Designing a small binder for LIV-I protein F

The target is LIV-I protein F, the ATP-binding component of a bacterial transporter for branched-chain amino acids. The site spans helices and loops, mixing nonpolar side chains with charged ones.

Target sequence: MLDINGLTVTYGLHAALQGVSLTASKGEIVVILGANGAGKSSLLQAIAGISEGTVSGEVALAGQSLRQMKSDRIVEAGIAFVPEGRGIFGDLSVWENLMLGAYPKRARASRQENLEKVVALFPKLAQRRNQTARTMSGGEQQMVAIGRAMMSNPDILMLDEPSLGLSPLLSGELFENLSRIRETGIGVLLVEQNAKRSLAIADRGYLIENGLITGADTASALLSDPAVQKAYLGSG

Starting binder, 82 residues: DDDEDDDDDDDDRDRRRRRLIRYLRDTPDAELAEFLRRLVRHLRKDGGGDDEDTKKRIERYLRIALPWVPPDIIEEVIYLLL

Backbone model:
Amino acid sequence: MLDINGLTVTYGLHAALQGVSLTASKGEIVVILGANGAGKSSLLQAIAGISEGTVSGEVALAGQSLRQMKSDRIVEAGIAFVPEGRGIFGDLSVWENLMLGAYPKRARASRQENLEKVVALFPKLAQRRNQTARTMSGGEQQMVAIGRAMMSNPDILMLDEPSLGLSPLLSGELFENLSRIRETGIGVLLVEQNAKRSLAIADRGYLIENGLITGADTASALLSDPAVQKAYLGSG
Amino acid sequence: DDDEDDDDDDDDRDRRRRRLIRYLRDTPDAELAEFLRRLVRHLRKDGGGDDEDTKKRIERYLRIALPWVPPDIIEEVIYLLL
């Protein structure tokens, strides 16, 4: 279980997170909803050990504190991170991008097994294994980014607005694939602005505004909450 | 003209370069080692200059895109190539 308690992130006088607490377990999808500037990316970057801000509070995975770890050790503990903008290397082939994810020691003994899981989820990546990633569609590049993260053998997969810039069809496929990833036992921590689609696949959700958790419930309860519908689903 | 090359910075640069070379040589996957070499060459060509803002931007990109690479190696790449 990923356990975040009182997480605070500041950049000078700006408090991007102001004592955020949440959990995410293996085998579930937890979504964090909020507008741009609400603290979503600051949260994921702090968990991943790449925040440029001043970080305090606690972050633990299965009882092991991550707060004193550098990012590579956090990956070795079982956290994978898919950043906004995918983070893939466009001049490398599909296969080269995937193999980069398998570098951590935790992933090396299971590299072939993890690759088989990625190919089962994203068969097109095997079909286009030698294709330069830059020449693939945006949806296919997102598959590469997620596949690379899965190659690290994660317990928790974190994604920063992965549907951004995708067509409605490709976004639908993305969310279906996240559900299949959850079914393999991987926990998913998903940051999104698209409340309807993300809550439709999530088990639980958190609402974040101005660096504070302002709501937390099951995804179905959040979907039916009139305040959530008004604030996040675009209904008048 | 000779003062720029006579200080202890050359020893530190050599130590950092040896660490980077050892890391690349000891990588268990030849594809990863080749990727790092290509990335380094690409960043030098497209870096847009040697100023501190460019170095920080490239370092930030690498830390986000390669979270599984030890940050010390990222720093060595930036120091030796930019």

Every structure and every change in binding here comes from computation, not experiment. Each candidate mutates the binder and is compared with the best design so far, which is replaced only when bettered.

1. Is the W68D, P71Y, D72R candidate going to bind the target worse? Yes, it is predicted to. Binder loop residue W68 lies against target V75, L100, Y103 and P104, and P71 against target K70, while binder D72 makes no lasting contact. The candidate has no reliable pose; placing a charge on that largely nonpolar patch may contribute.

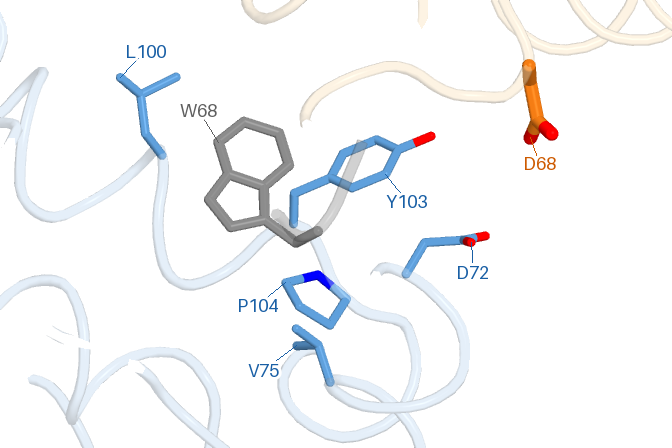
W68D overlaid on the earlier pose near target V75, L100, Y103 and P104, with the old side chain gray, the new orange and target residues blue. Here and below, any dashes link polar atoms that lie close in one sampled model; a bond that most other predictions lack is treated as absent in the text.

2. Do F35L, D46E and E52A favour or disfavour binding? They are predicted to favour it, and all are carried forward. In helix 2, F35 meets target F89, L92 and L100; the smaller leucine meets E96 and L100. Binder Y61 also gains target G87. Leucine may fit more easily, but the other mutations, though away from the interface, could share the credit.

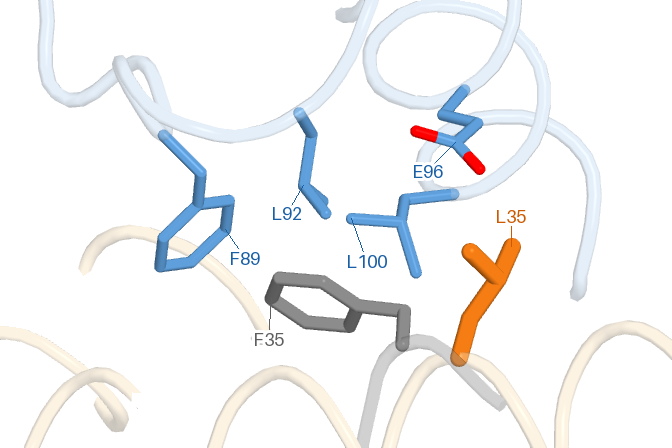
F35L among target F89, L92, E96 and L100.

3. What do P28A, R38E and L66K do to complex formation? It is predicted to be strongly disfavoured, with no dependable pose. Ordinarily P28 rests on target Y103 and R108, L66 on F89, and R38 forms a salt bridge with E96. Glutamate facing glutamate could repel, and lysine is a questionable partner for F89.

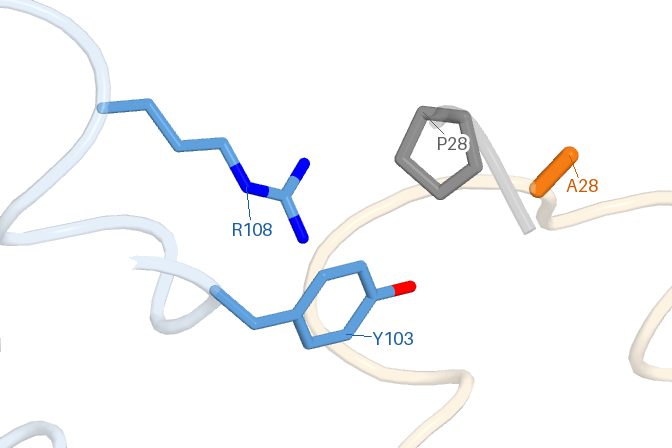
P28A overlaid on the earlier pose near target Y103 and R108.

4. Would D29Y, Y61T and I64F be expected to weaken binding? Yes, weaker binding is predicted. Y29 trades a salt bridge with target R111 for contact with Y103. In helix 3, T61 gives up tyrosine's contacts with target G87 and F89 and its hydrogen bond to the I88 backbone. F64 keeps target I50 but swaps P83 for Q45, and binder R60 loses its hydrogen bonds to Q45 and the I50 backbone.

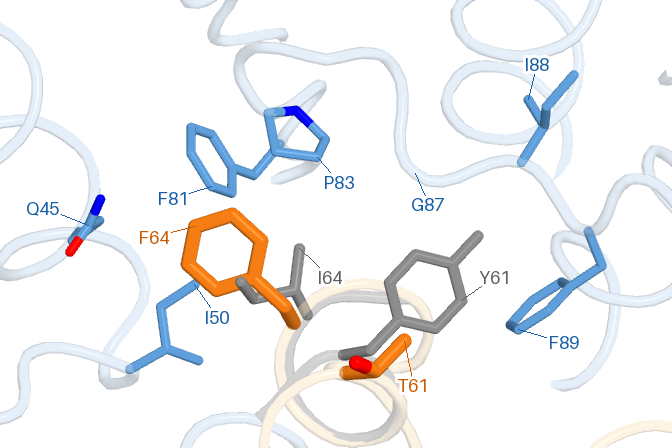
I64F and Y61T near target Q45, I50, P83, G87, I88 and F89.

5. Is the L62A, P70A candidate going to bind worse? Yes, the prediction is worse, and its placement is uncertain. L62 only grazes target F89, and P70 leans on target D72. Such modest contacts explain little; perhaps these residues support the binder's shape.

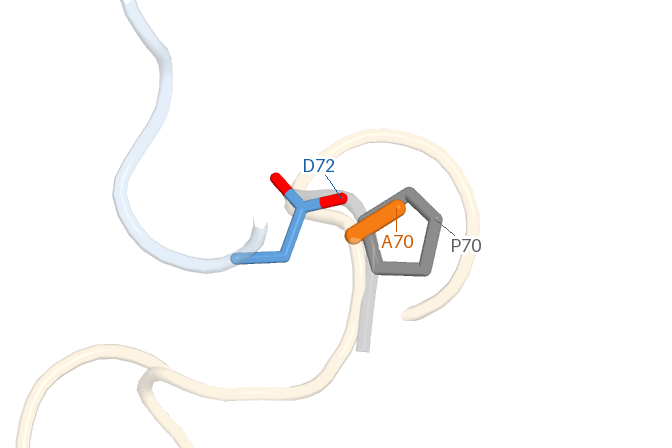
P70A beside target D72.

6. Do W68M and V69H help or hinder binding? They are predicted to hinder it. W68 hydrogen-bonds to the target's L100 backbone and covers L100, Y103 and P104; methionine meets V75, G101 and P104. H69, replacing a valine that skims target D72, takes over the hydrogen bond and the Y103 contact, apparently without compensating.

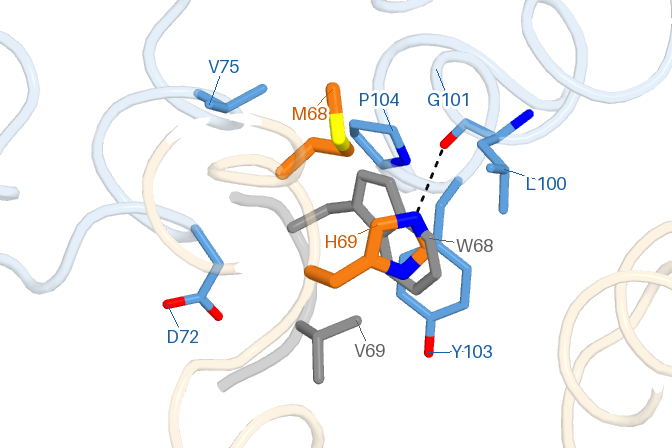
W68M and V69H near target V75, L100, G101, Y103 and P104.

7. How does complex formation fare with L32Y and W68K? It is predicted to suffer greatly, and no trustworthy pose emerges. L32 and W68 normally share target L100 and Y103. Tyrosine may crowd that surface, while lysine brings it a charge.

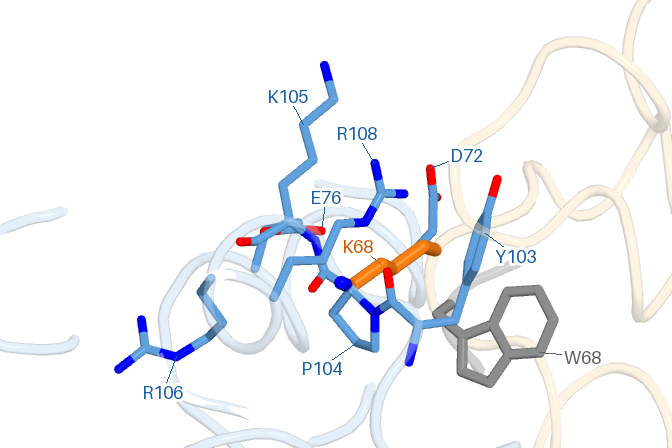
W68K overlaid on the earlier pose near target D72, Y103, P104 and R108.

8. Should we expect R38L and V69H to bind less well? Yes, far weaker binding is expected, without a settled pose. Leucine cannot keep R38's salt bridge to target E96. Since V69H still allows a pose in candidate 6, suspicion falls on R38L, though it is not tested alone.

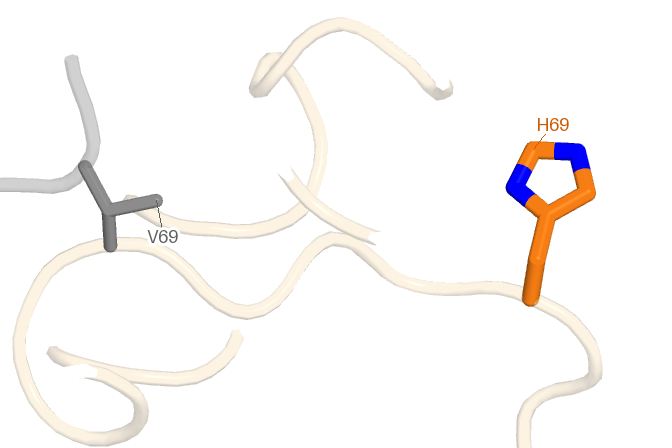
V69H overlaid on the earlier pose, with no target residue close enough to draw.

9. Is the Y23M, I64Y candidate going to bind worse? Yes, according to the prediction. M23 loses a faint contact with target Y103. Y64 keeps target I50 and P83 and hydrogen-bonds to Q45, but binder R60 again loses both hydrogen bonds. As with F64, the ring probably displaces R60.

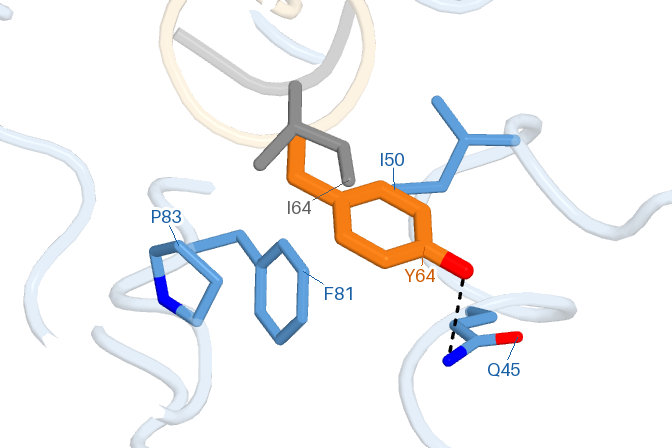
I64Y among target Q45, I50, F81 and P83.

10. Do T27I and W68G favour or disfavour binding? Neither: predicted binding is about the same, so they are not kept. I27 touches target Y103 as threonine does. G68 only brushes the tryptophan's patch, while binder V69 replaces L32 against Y103. The loop may be adapting; tryptophan is apparently not indispensable.

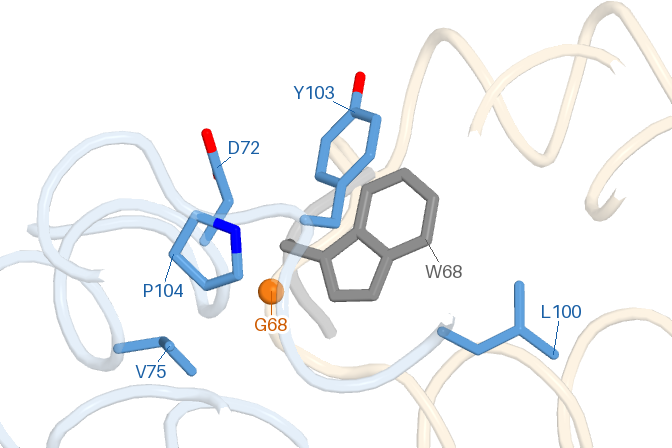
W68G near target V75, L100, Y103 and P104.

11. What becomes of the complex with L32M, L35K and P70N? Its formation is predicted to be disfavoured. M32 retains target L100 and Y103, but K35 leaves E96 and L100, and N70 loosens from target D72. Binder D29 and R38 lose their salt bridges, although binder D72 gains one with target K70. Lysine may disturb helix 2's seating.

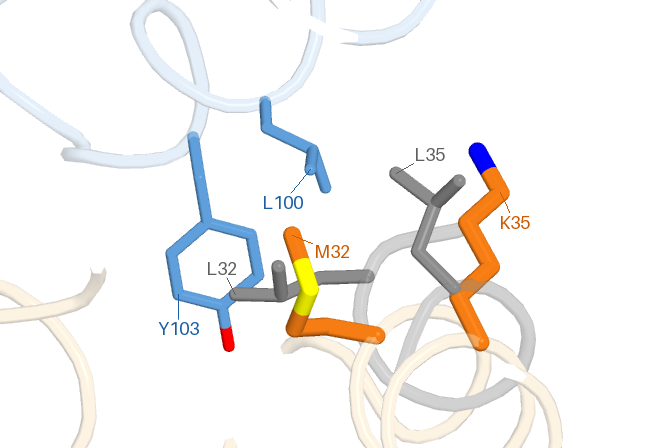
L32M and L35K near target L100 and Y103, with the old binder overlaid on the new pose.

12. Would L32R and P67K be expected to give poorer binding? Yes, much poorer binding is predicted, with no credible pose. Arginine puts a charge where leucine meets target L100 and Y103. P67 touches target V75 and shares a backbone hydrogen bond with target D72, an arrangement that may depend on proline's rigidity.

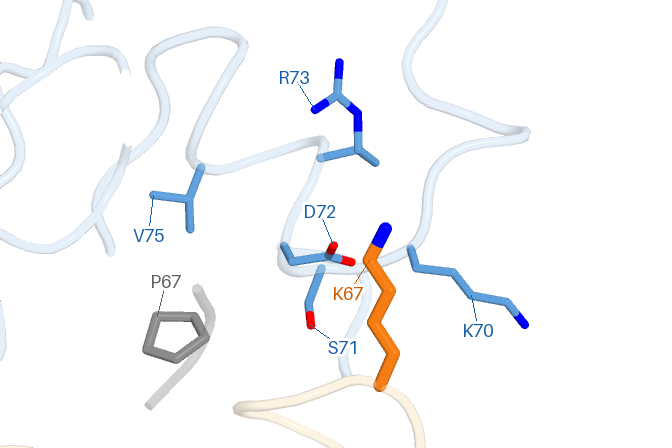
P67K overlaid on the earlier pose near target S71, D72 and V75.

13. Is the L62Y, W68F candidate going to bind worse? Yes, far worse in the prediction, which finds no firm pose. Phenylalanine lacks tryptophan's hydrogen-bond donor, but so does the tolerated glycine. L62, hardly touching target F89, is also mutated in candidate 5, so disturbed binder packing is a plausible cause.

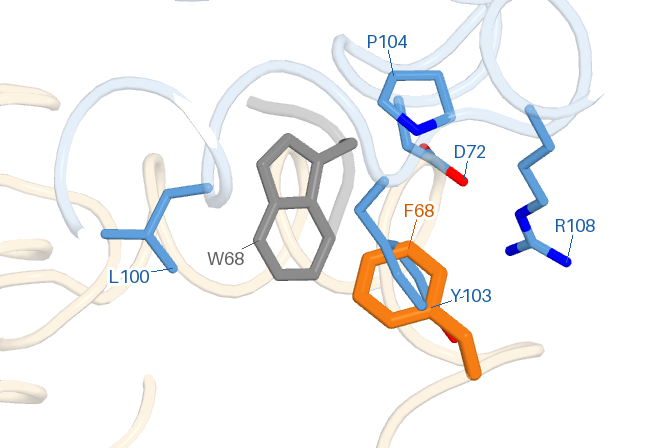
W68F overlaid on the earlier pose near target L100, Y103 and P104.

14. Do Y61I and W68D help or hinder binding? They are predicted to hinder it severely, leaving the pose unresolved. Isoleucine cannot supply Y61's hydrogen bond to the target's I88 backbone, and aspartate again faces a largely nonpolar patch. Either could be responsible.

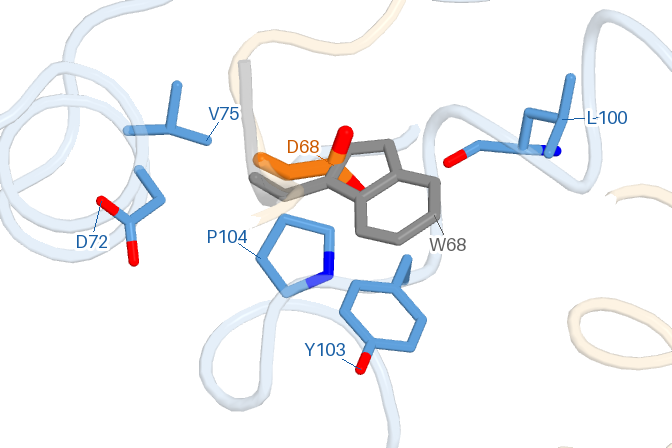
W68D near target V75, L100, Y103 and P104.

15. What do L39V and P71L do to complex formation? They are predicted to leave it about unchanged, and are not kept. V39 retains target F89 and adds L92, which binder R38 also reaches, while L71 slackens against target K70. Gain and loss may cancel.

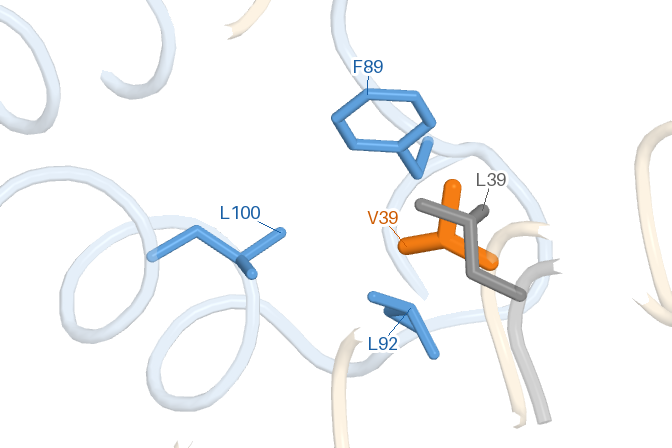
L39V near target F89, L92 and L100.

16. Should we expect L32D and W68M to bind less well? Yes, weaker binding is expected. D32 abandons target L100 and Y103, plausibly because aspartate prefers water. M68 again meets target V75, G101 and P104, without tryptophan's hydrogen bond.

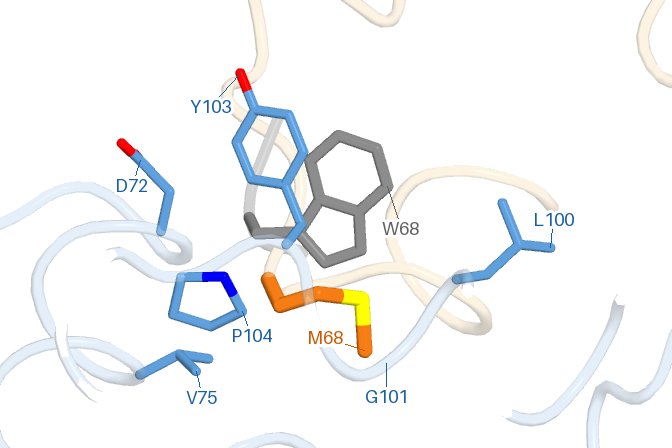
M68 from the W68M mutation near target V75, G101 and P104.

17. Is the L39I, A65N candidate going to bind worse? No, it is predicted to bind better, and both mutations are carried forward. Each position keeps target F89; I39 adds L92, as does binder R38, and N65 adds G87. Fuller coverage around F89 may help, though V39 also reaches L92 without a net gain.

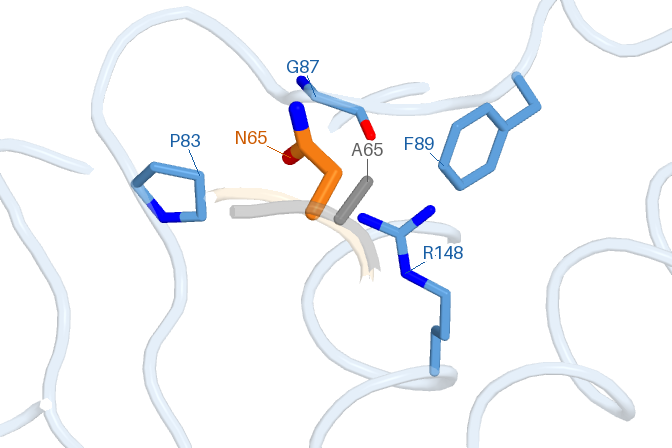
A65N among target P83, G87, F89 and R148.

18. Do A33L and I78V favour or disfavour binding? They are predicted to favour it strongly, and both are kept. Neither position, in helices 2 and 4, touches the target consistently before or after. Contacts do not explain this; better packing within the binder is one possibility.

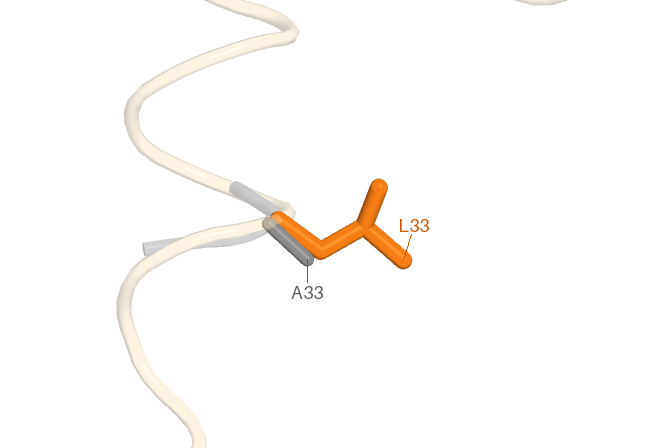
A33L, with no target residue close enough to draw.

Candidate 18 is the best overall, carrying A33L, F35L, L39I, D46E, E52A, A65N and I78V. It has a confidently modelled interface and is predicted to bind far better than the starting design.

Final sequence: DDDEDDDDDDDDRDRRRRRLIRYLRDTPDAELLELLRRIVRHLRKEGGGDDADTKKRIERYLRINLPWVPPDIIEEVVYLLL

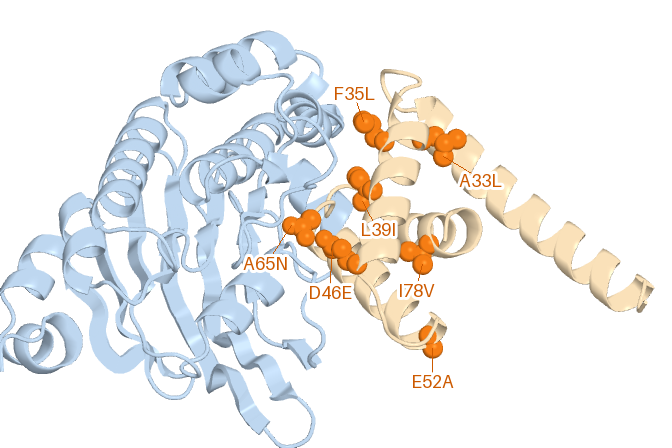
The final complex, target pale blue and binder pale orange, with side chains differing from the start as orange spheres.

What does this target want? The predictions favour aliphatic side chains at binder positions 32, 35 and 39, against target F89, L92, L100 and Y103, with R38 opposite target E96. In helix 3 they favour R60 for its polar bonds, I64 against target I50 and P83, and Y61 and N65 around target G87 and F89. In the following loop, P67 and W68 cover target V75 and its surroundings, although glycine at 68 is tolerated alongside T27I.

The predictions argue against charges at binder positions 32, 35 and 68, aromatic rings at 64, and replacing R38, Y61 or L62. Because mutations always come in groups here, these preferences are inferences, and positions away from the interface deserve attention too.